# Mutating a nanobody against a DUF333 domain-containing protein

The target is a DUF333 domain-containing protein from Micrococcales.

Target sequence: MGRIRRMVGVGLLAGASLGLAACSEPAAPPAASDPATSAADMAEAATYCEQKGGEVQQRQPAWRTNLAEEDWVPLGDPVAVCRFQTLDDEADSRIYVDLVTISSDEPTLAALAYLSRAEIPDDPPGNPASALCSSLGGTTSFGPSADGGGLTSADDPDDPVVAPCTFADGSFIDEWGIAYYGEGTVRGIDLSGVFSFDRSTLPEVF

Starting nanobody, numbered sequentially along the chain: DVQLVESGGGLVQPGGSLRLSCAASESIVSKYFMAWYRQGPGEQRELVAVILTTGSTIYADSVKGRFTISRDNAKNMVYLLMSNLRPEDTAVYYCNRLFRGPWGQGTQVTVSS

Backbone model:
Amino acid sequence: MGRIRRMVGVGLLAGASLGLAACSEPAAPPAASDPATSAADMAEAATYCEQKGGEVQQRQPAWRTNLAEEDWVPLGDPVAVCRFQTLDDEADSRIYVDLVTISSDEPTLAALAYLSRAEIPDDPPGNPASALCSSLGGTTSFGPSADGGGLTSADDPDDPVVAPCTFADGSFIDEWGIAYYGEGTVRGIDLSGVFSFDRSTLPEVF
Amino acid sequence: DVQLVESGGGLVQPGGSLRLSCAASESIVSKYFMAWYRQGPGEQRELVAVILTTGSTIYADSVKGRFTISRDNAKNMVYLLMSNLRPEDTAVYYCNRLFRGPWGQGTQVTVSS
């Protein structure tokens, strides 16, 4: 007996039915969890990432990533990141950044956090990079307990789980990438030359 | 060092409005990105709003459309106009340069019926 029901709010669905609202943009995922970003903007951001020598990845936010992989709990929709790896054959390091943050013509909070070169707080209570993230007003939490969460990928054996620092505008960046940069060490590549926005708009002392 | 004094907090009913003020001891408001943060009971301090030196603003998703950050460079003041307040906005609110400490005492905002 599903006849009317599924047609119902549907009679003449001439578009009226369902909360006209929600259904106008079917399946367009909130690619960059925060800035309202269209599919065209994400394609442009992906192109920019690759043009700068990065690798675009889709990553699944998950909780309980400190446990065995079969116990990981997915949280929400996949997000897009840009991965940069050192081109130098001496030290192998990587940095992961929210895809939109790399290509945005306005700075995101993640970009500003990186450029601030903030240093790890004295005597951090636990993970130093997470402590820095919190001191900047960001969060590293995924799920209710915040334990063992991150951005996961089955296709990246180097970093199956990446811990981001996420900011209020929804932008995010590898927490260790920020932490090392504040201590004078570049992970992956130096993002200060990669961000698309005009650096001349930043305050001189930032 | 720079000193920042927050004021304007208080007890307000849900749906109400408050305007917070931040007075800086030095002429910094025009030179730095300025921000409001808040810290709820048992929570970590979080960014709420940022005003860039260009005048552009960035807001936490939880307050977008309800809060407005502004500044008065001549008076060396930063403001946060909060409208349509909700119980979850209850926190101590702090003003500072973006990503900088140390912190003042803040101003308490309590939203309760």
């Amino acid at each position: 007996m599903g006849r009317i029901r599924r047609m119902v709010g549907v009679g003449l669905l001439a578009g009226a039915s369902l909360g006209l609202a929600a259904c106008s943009e079917p399946a367009a995922p909130p690619a960059a969890s925060d800035p309202a970003t269209s599919a065209a903007d994400m394609a442009e951001a992906a192109t920019y990432c690759e043009q700068k020598g990065g690798e675009v990845q889709q990553r699944q936010p998950a909780w309980r990533t400190n446990l065995a992989e079969e116990d990981w709990v997915p949280l929400g929709d996949p997000v897009a990141v840009c991965r940069f790896q050192t081109l130098d054959d001496e030290a192998d390091s990587r940095i992961y950044v929210d895809l939109v943050t790399i290509s945005s013509d306005e700075p995101t909070l993640a970009a500003l956090a990186y450029l601030s070169r903030a240093e790890i707080p004295d005597d951090p209570p636990g993970n130093p990079a997470s402590a820095l993230c919190s001191s900047l007003g960001g969060t590293t939490s995924f799920g209710p307990s915040a334990d063992g969460g991150g951005l996961t990928s089955a296709d990246d054996p180097d970093d199956p789980v990446v811990a981001p620092c996420t900011f209020a505008d929804g932008s995010f960046i590898d927490e260790w990438g920020i932490a090392y940069y504040g201590e004078g060490t570049v992970r992956g590549i130096d993002l200060s030359g990669v961000f698309s926005f005009d650096r001349s708009t930043l305050p001189e002392v930032f | 060092d720079v000193q920042l004094v927050e004021s304007g907090g208080g007890l307000v009913q849900p749906g109400g409005s408050l305007r917070l003020s931040c007075a800086a001891s030095e002429s910094i408001v025009s030179k730095y990105f300025m921000a409001w943060y808040r810290q709820g009971p048992g929570e970590q301090r979080e960014l709420v709003a940022v005003i860039l030196t260009t005048g552009s603003t960035i807001y936490a998703d939880s307050v977008k459309g309800r809060f407005t950050i502004s500044r008065d460079n001549a008076k060396n003041m930063v403001y946060l106009l909060m409208s349509n307040l909700r119980p979850e906005d209850t926190a101590v609110y702090y003003c500072n340069r973006l990503f900088r400490g140390p912190w003042g005492q803040g101003t308490q905002v309590t939203v309760s019926s």

All structures and binding effects here were computed, not measured.

## Threonine in place of Phe99

The binder's Phe99, in CDR3, packed against the target's Leu112, Ala113, Leu136, Phe167 and Phe206. Threonine here is worth a look because it severely impaired predicted binding. No reliable pose emerged, probably because a small polar side chain could not fill this hydrophobic pocket.

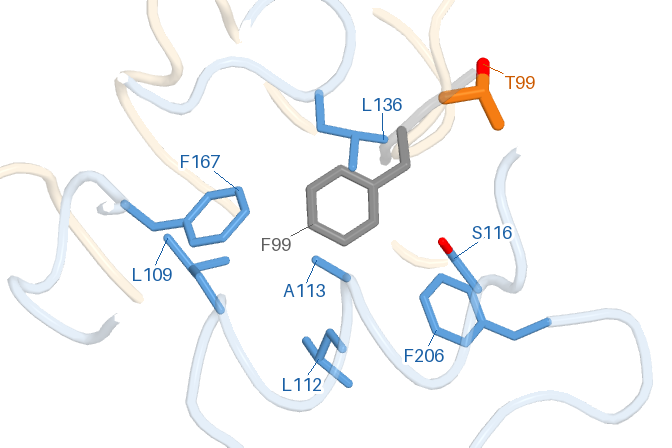
Threonine (orange) replaces Phe99 (gray), overlaid on the earlier pose, with target residues including Leu112, Leu136 and Phe206 in blue. The close-ups each come from a single predicted structure, whose polar contacts are dashed; the text follows the consensus of the predictions, so the two can differ.

## Leucine in place of Lys31

Lys31, in CDR1, only grazed the target's Pro203. With leucine, the binder was predicted to be an essentially unchanged partner. Leucine had equally little contact, suggesting a peripheral position. The binder's Arg100 lost a hydrogen bond at no evident cost.

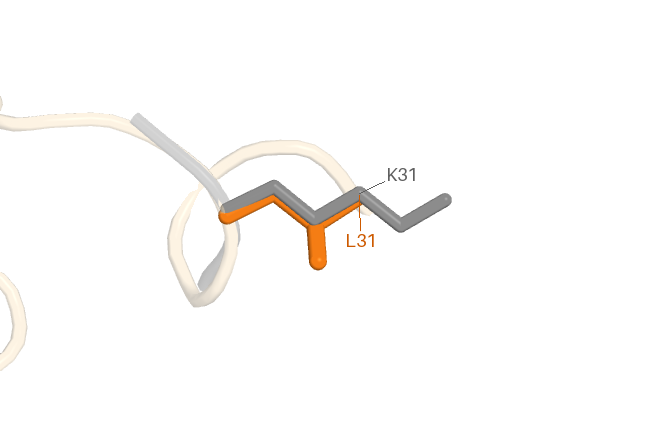
Leucine replaces Lys31, with no target residue close enough to draw.

## Leucine in place of Phe99

This variant returned to the pocket around the target's Leu112 and Leu136. Predicted binding fell far below that of the reference, the best design so far. The pose was again uncertain. Hydrophobicity alone seemed insufficient without the ring's size and flat shape.

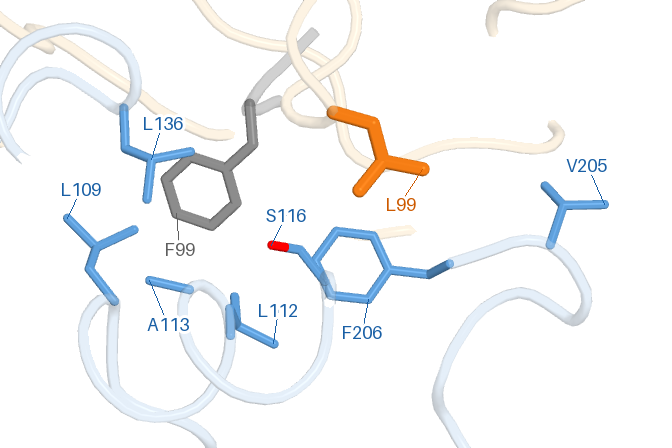
Leucine replaces Phe99, overlaid on the earlier pose near target Leu112, Leu136 and Phe206.

## Glutamate in place of Arg100

Arg100, in CDR3, hydrogen-bonded to the backbone of the target's Val205. Versus the reference, the glutamate variant was predicted to bind about equally well. Glutamate made no lasting contact, so neither that bond nor the positive charge seemed essential.

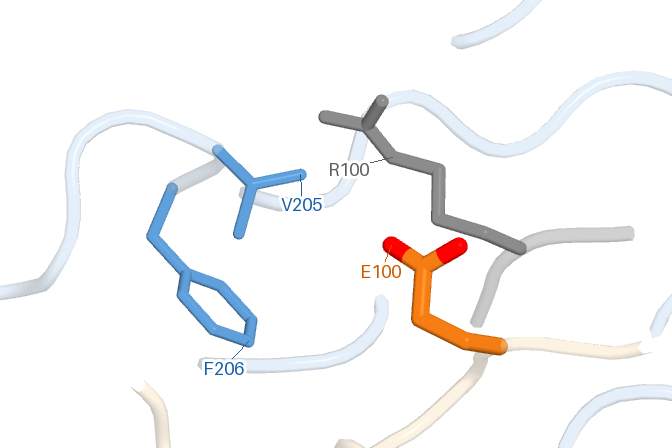
Glutamate replaces Arg100 near target Val205 and Phe206.

## Tryptophan in place of Val50

Val50, in CDR2, lightly touched the target's Leu109. In the models, tryptophan appeared to compromise binding badly. The complex had no dependable pose, perhaps because the bulky indole crowded the surface around Leu109.

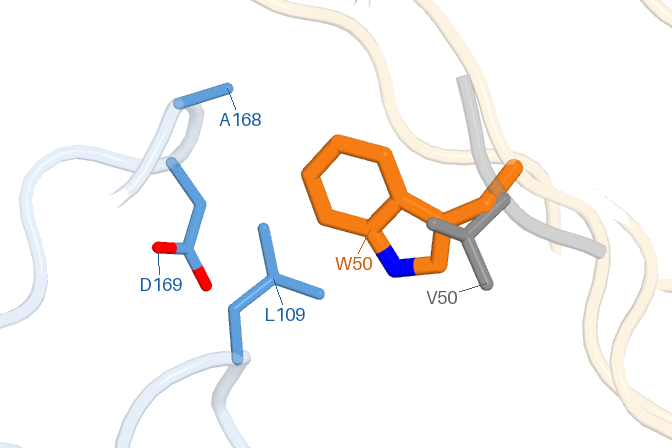
Tryptophan replaces Val50 near target Leu109, Ala168 and Asp169.

## Valine in place of Phe99

Valine offered a short, branched side chain where phenylalanine had reached the target's Leu136 and Phe206. The prediction was greatly reduced binding. As with threonine and leucine, no convincing pose formed, consistent with a pocket that needs a large ring.

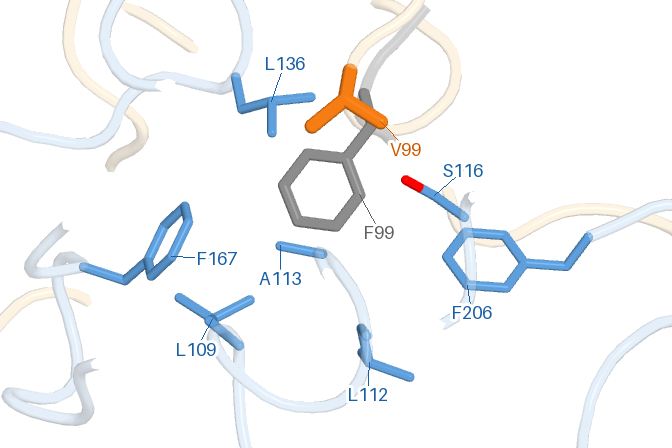
Valine replaces Phe99, overlaid on the earlier pose near target Leu112, Leu136 and Phe206.

## Histidine in place of Ser56

Ser56, in CDR2, just brushed the target's Glu106. Histidine deserves a look because it improved predicted binding, and this variant became the reference. Its ring packed against Glu106, plausibly covering surface that serine could not reach. The binder's Asp61 also gained packing against the target's Asp169, while Arg100 lost its bond to Val205.

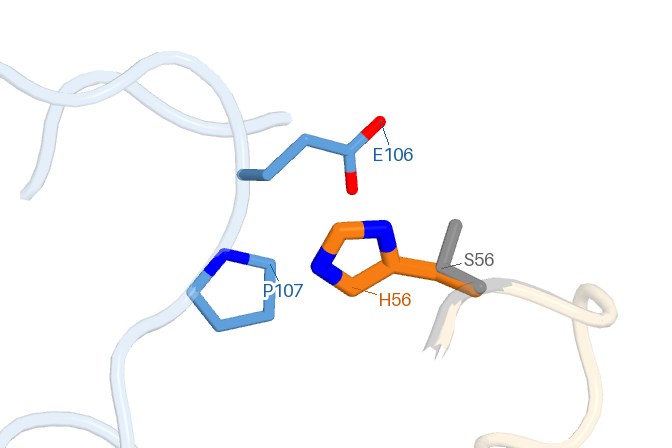
Histidine replaces Ser56 near target Glu106 and Pro107, with the old binder overlaid on the new pose.

## Tyrosine in place of Thr54

Thr54, in CDR2, rested against the target's Thr201. Introducing tyrosine was expected to leave the partnership about as tight. Tyrosine kept that contact and hydrogen-bonded to the target's Glu106. The gain may have been offset in CDR3, where Phe99 lost the target's Ser116 and Arg100 lost a bond to the Phe206 backbone.

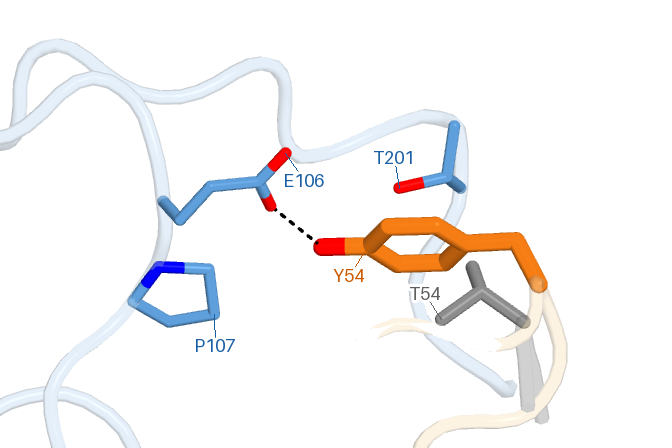
Tyrosine replaces Thr54 near target Glu106, Pro107 and Thr201.

## Valine in place of Leu52

Leu52, in CDR2, made only glancing contact with the target's Pro107 and Leu112. Modelled binding placed the valine variant far below the reference. Valine had no steady contact. Losing such light contacts hardly explains the drop, though leucine's reach may have helped seat the loop.

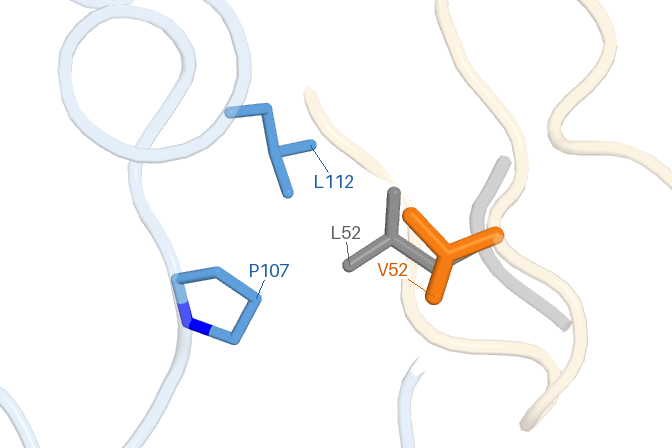
Valine replaces Leu52 near target Pro107 and Leu112.

## Phenylalanine in place of Tyr32

Tyr32, in CDR1, lay against the target's Phe206. Compared with the reference, phenylalanine gave similar predicted binding. Its ring only skimmed the target's Val205, yet the hydroxyl seemed dispensable.

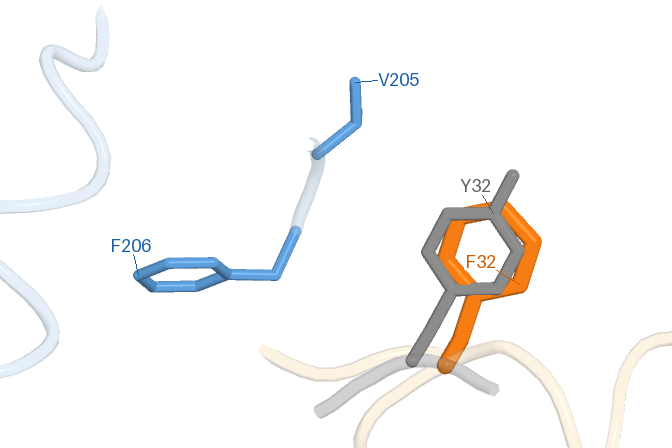
Phenylalanine replaces Tyr32 near target Val205 and Phe206.

## Valine in place of Arg100

In this reference, Arg100 packed against the target's Phe206 and hydrogen-bonded to its backbone. Valine appeared to weaken computed binding. It made no stable contact, and although Phe99 gained the target's Phe167, Asp61 lost its packing against Asp169. Glutamate had been tolerated without contact in the starting design, so valine's branched, nonpolar shape may have suited the loop poorly.

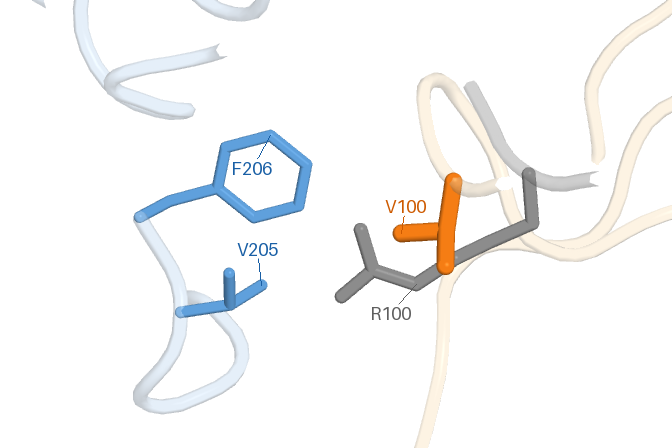
Valine replaces Arg100 near target Val205 and Phe206.

## Histidine in place of Phe33

Phe33, in CDR1, packed against the target's Leu202, Pro203 and Phe206. The prediction for histidine was enhanced binding, making it the new reference alongside His56. His33 hydrogen-bonded to the target's Pro203 backbone, paired backbone to backbone with Val205, and packed against Val205 and Phe206.

The binder's Val50, Leu52 and Leu98 gained packing against Leu109, Leu112 and Phe206 respectively, although Arg100 lost its hydrogen bond. A smaller side chain may have let the surfaces settle closer.

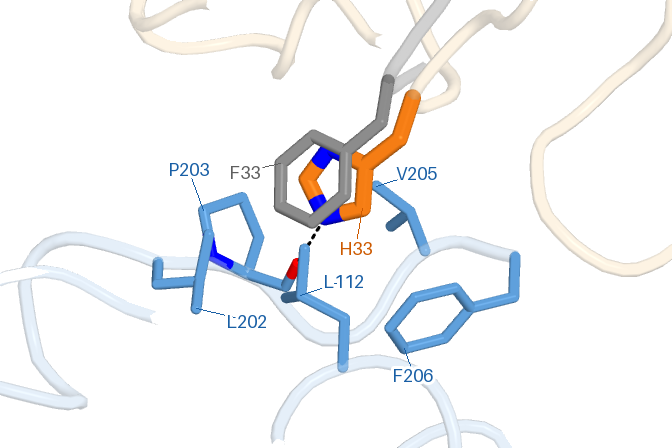
Histidine replaces Phe33 near target Leu202, Pro203, Val205 and Phe206.

## Aspartate in place of Tyr32

Tyr32 now touched both Val205 and Phe206 of the target. Aspartate merits a look because it sharply impaired predicted binding. It held no contact, and despite some new packing nearby, His33 lost its bond to Pro203 and Leu52 lost Leu112. Given phenylalanine's tolerance, this hydrophobic stretch probably favored a ring over a short, charged group.

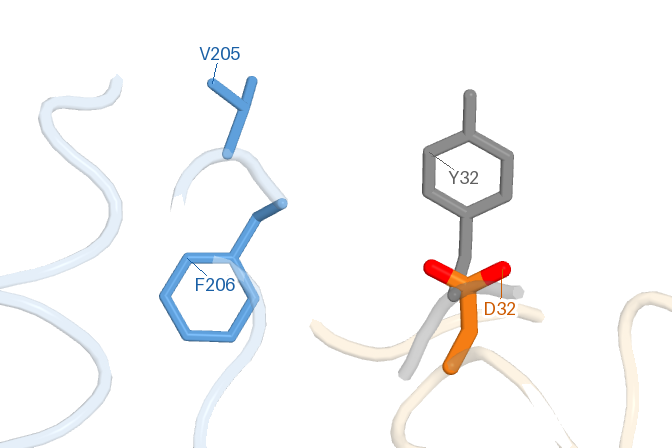
Aspartate replaces Tyr32 near target Val205 and Phe206.

## Serine in place of Lys31

Lys31 here barely reached the target's Val205. With serine, the target was predicted to hold the binder about as tightly. Serine was similarly marginal, and Arg100 regained its bond to Phe206 without clear benefit. Position 31 again seemed permissive.

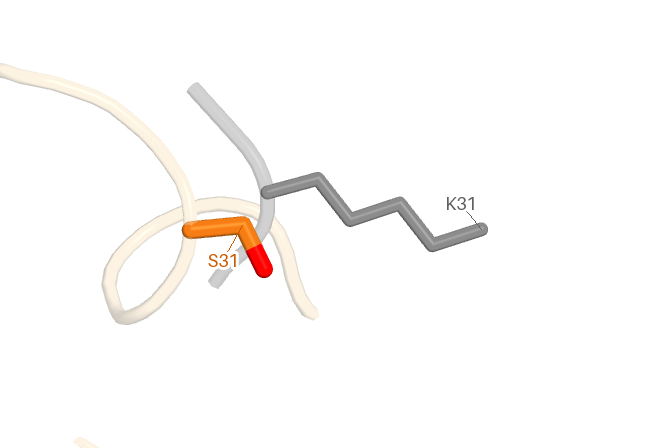
Serine replaces Lys31, with no target residue near enough to show.

## Isoleucine in place of His33

His33 hydrogen-bonded to the target's backbone at Pro203 and Val205 and packed against Val205 and Phe206. Predicted binding put isoleucine above the reference, and it was carried forward with His56. Ile33 gave up those bonds and packed against Pro203 and Phe206.

The binder's Leu52, Thr53 and Thr54 gained contact with Pro107, Pro203 and Thr201 respectively, while Tyr32, Leu98 and Phe99 lost some packing. Since both replacements improved on phenylalanine, compact fit probably mattered more than hydrogen bonding.

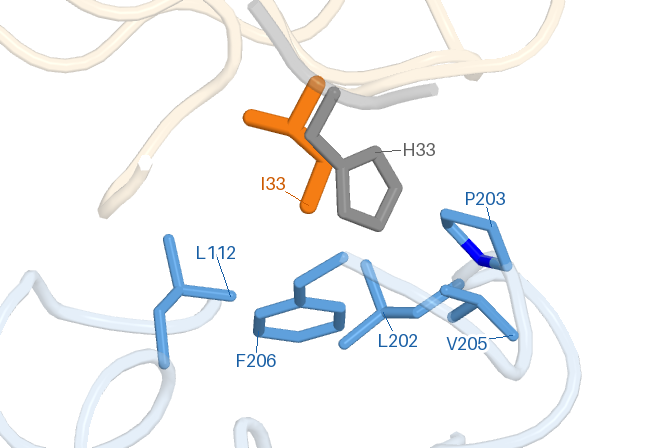
Isoleucine replaces His33 near target Pro203, Val205 and Phe206.

## Lysine in place of His56

His56 packed against the target's Glu106. Versus the reference, the lysine variant was predicted to bind far worse. Lysine nevertheless kept the packing and added a salt bridge to Glu106. Elsewhere, Ile33, Phe99 and Arg100 gained contacts, while Tyr32, Thr54 and Ala60 lost them. These shifts do not clearly explain the drop, though an exposed salt bridge may poorly repay immobilizing and desolvating a flexible lysine.

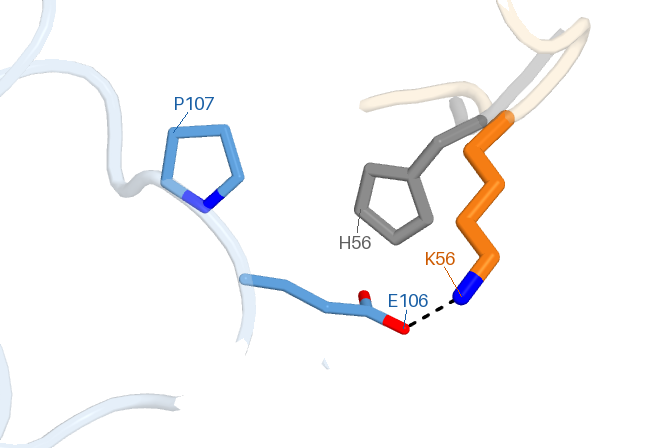
Lysine replaces His56 near target Glu106 and Pro107.

## The resulting design and the target's preferences

The best design carried histidine in place of Ser56 and isoleucine in place of Phe33. Its predicted binding was far better than at the start, with a confidently modelled interface.

Final sequence: DVQLVESGGGLVQPGGSLRLSCAASESIVSKYIMAWYRQGPGEQRELVAVILTTGHTIYADSVKGRFTISRDNAKNMVYLLMSNLRPEDTAVYYCNRLFRGPWGQGTQVTVSS

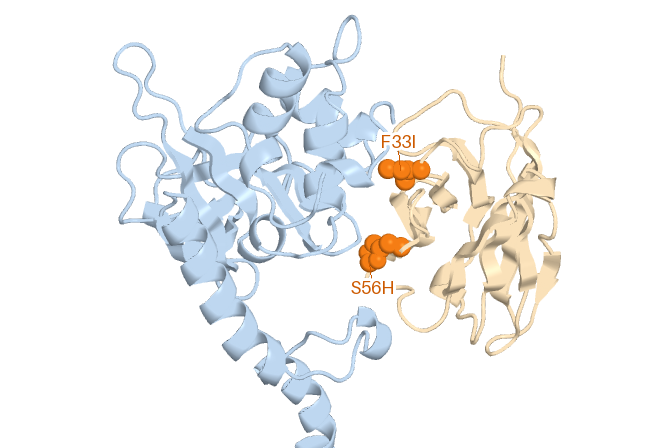
The final complex shows the target in pale blue, the binder in pale orange and the mutated side chains as orange spheres.

The predictions favored a largely hydrophobic interface anchored by the binder's Phe99, among the target's Leu112, Ala113, Leu136 and Phe206. Beside the target's Pro203 to Phe206 stretch, they favored an aromatic ring at binder position 32 and a compact hydrophobic residue at 33. In CDR2, they favored Val50 against Leu109, Leu52 against Pro107 and Leu112, and histidine at 56 against Glu106.

Binder position 31 tolerated varied chemistry, 54 accepted tyrosine, and 100 accepted long polar side chains of either charge. The models argued against shrinking Phe99 or Leu52, and against tryptophan at 50, aspartate at 32, valine at 100 and lysine at 56. Overall, they rewarded fit more consistently than added hydrogen bonds or salt bridges.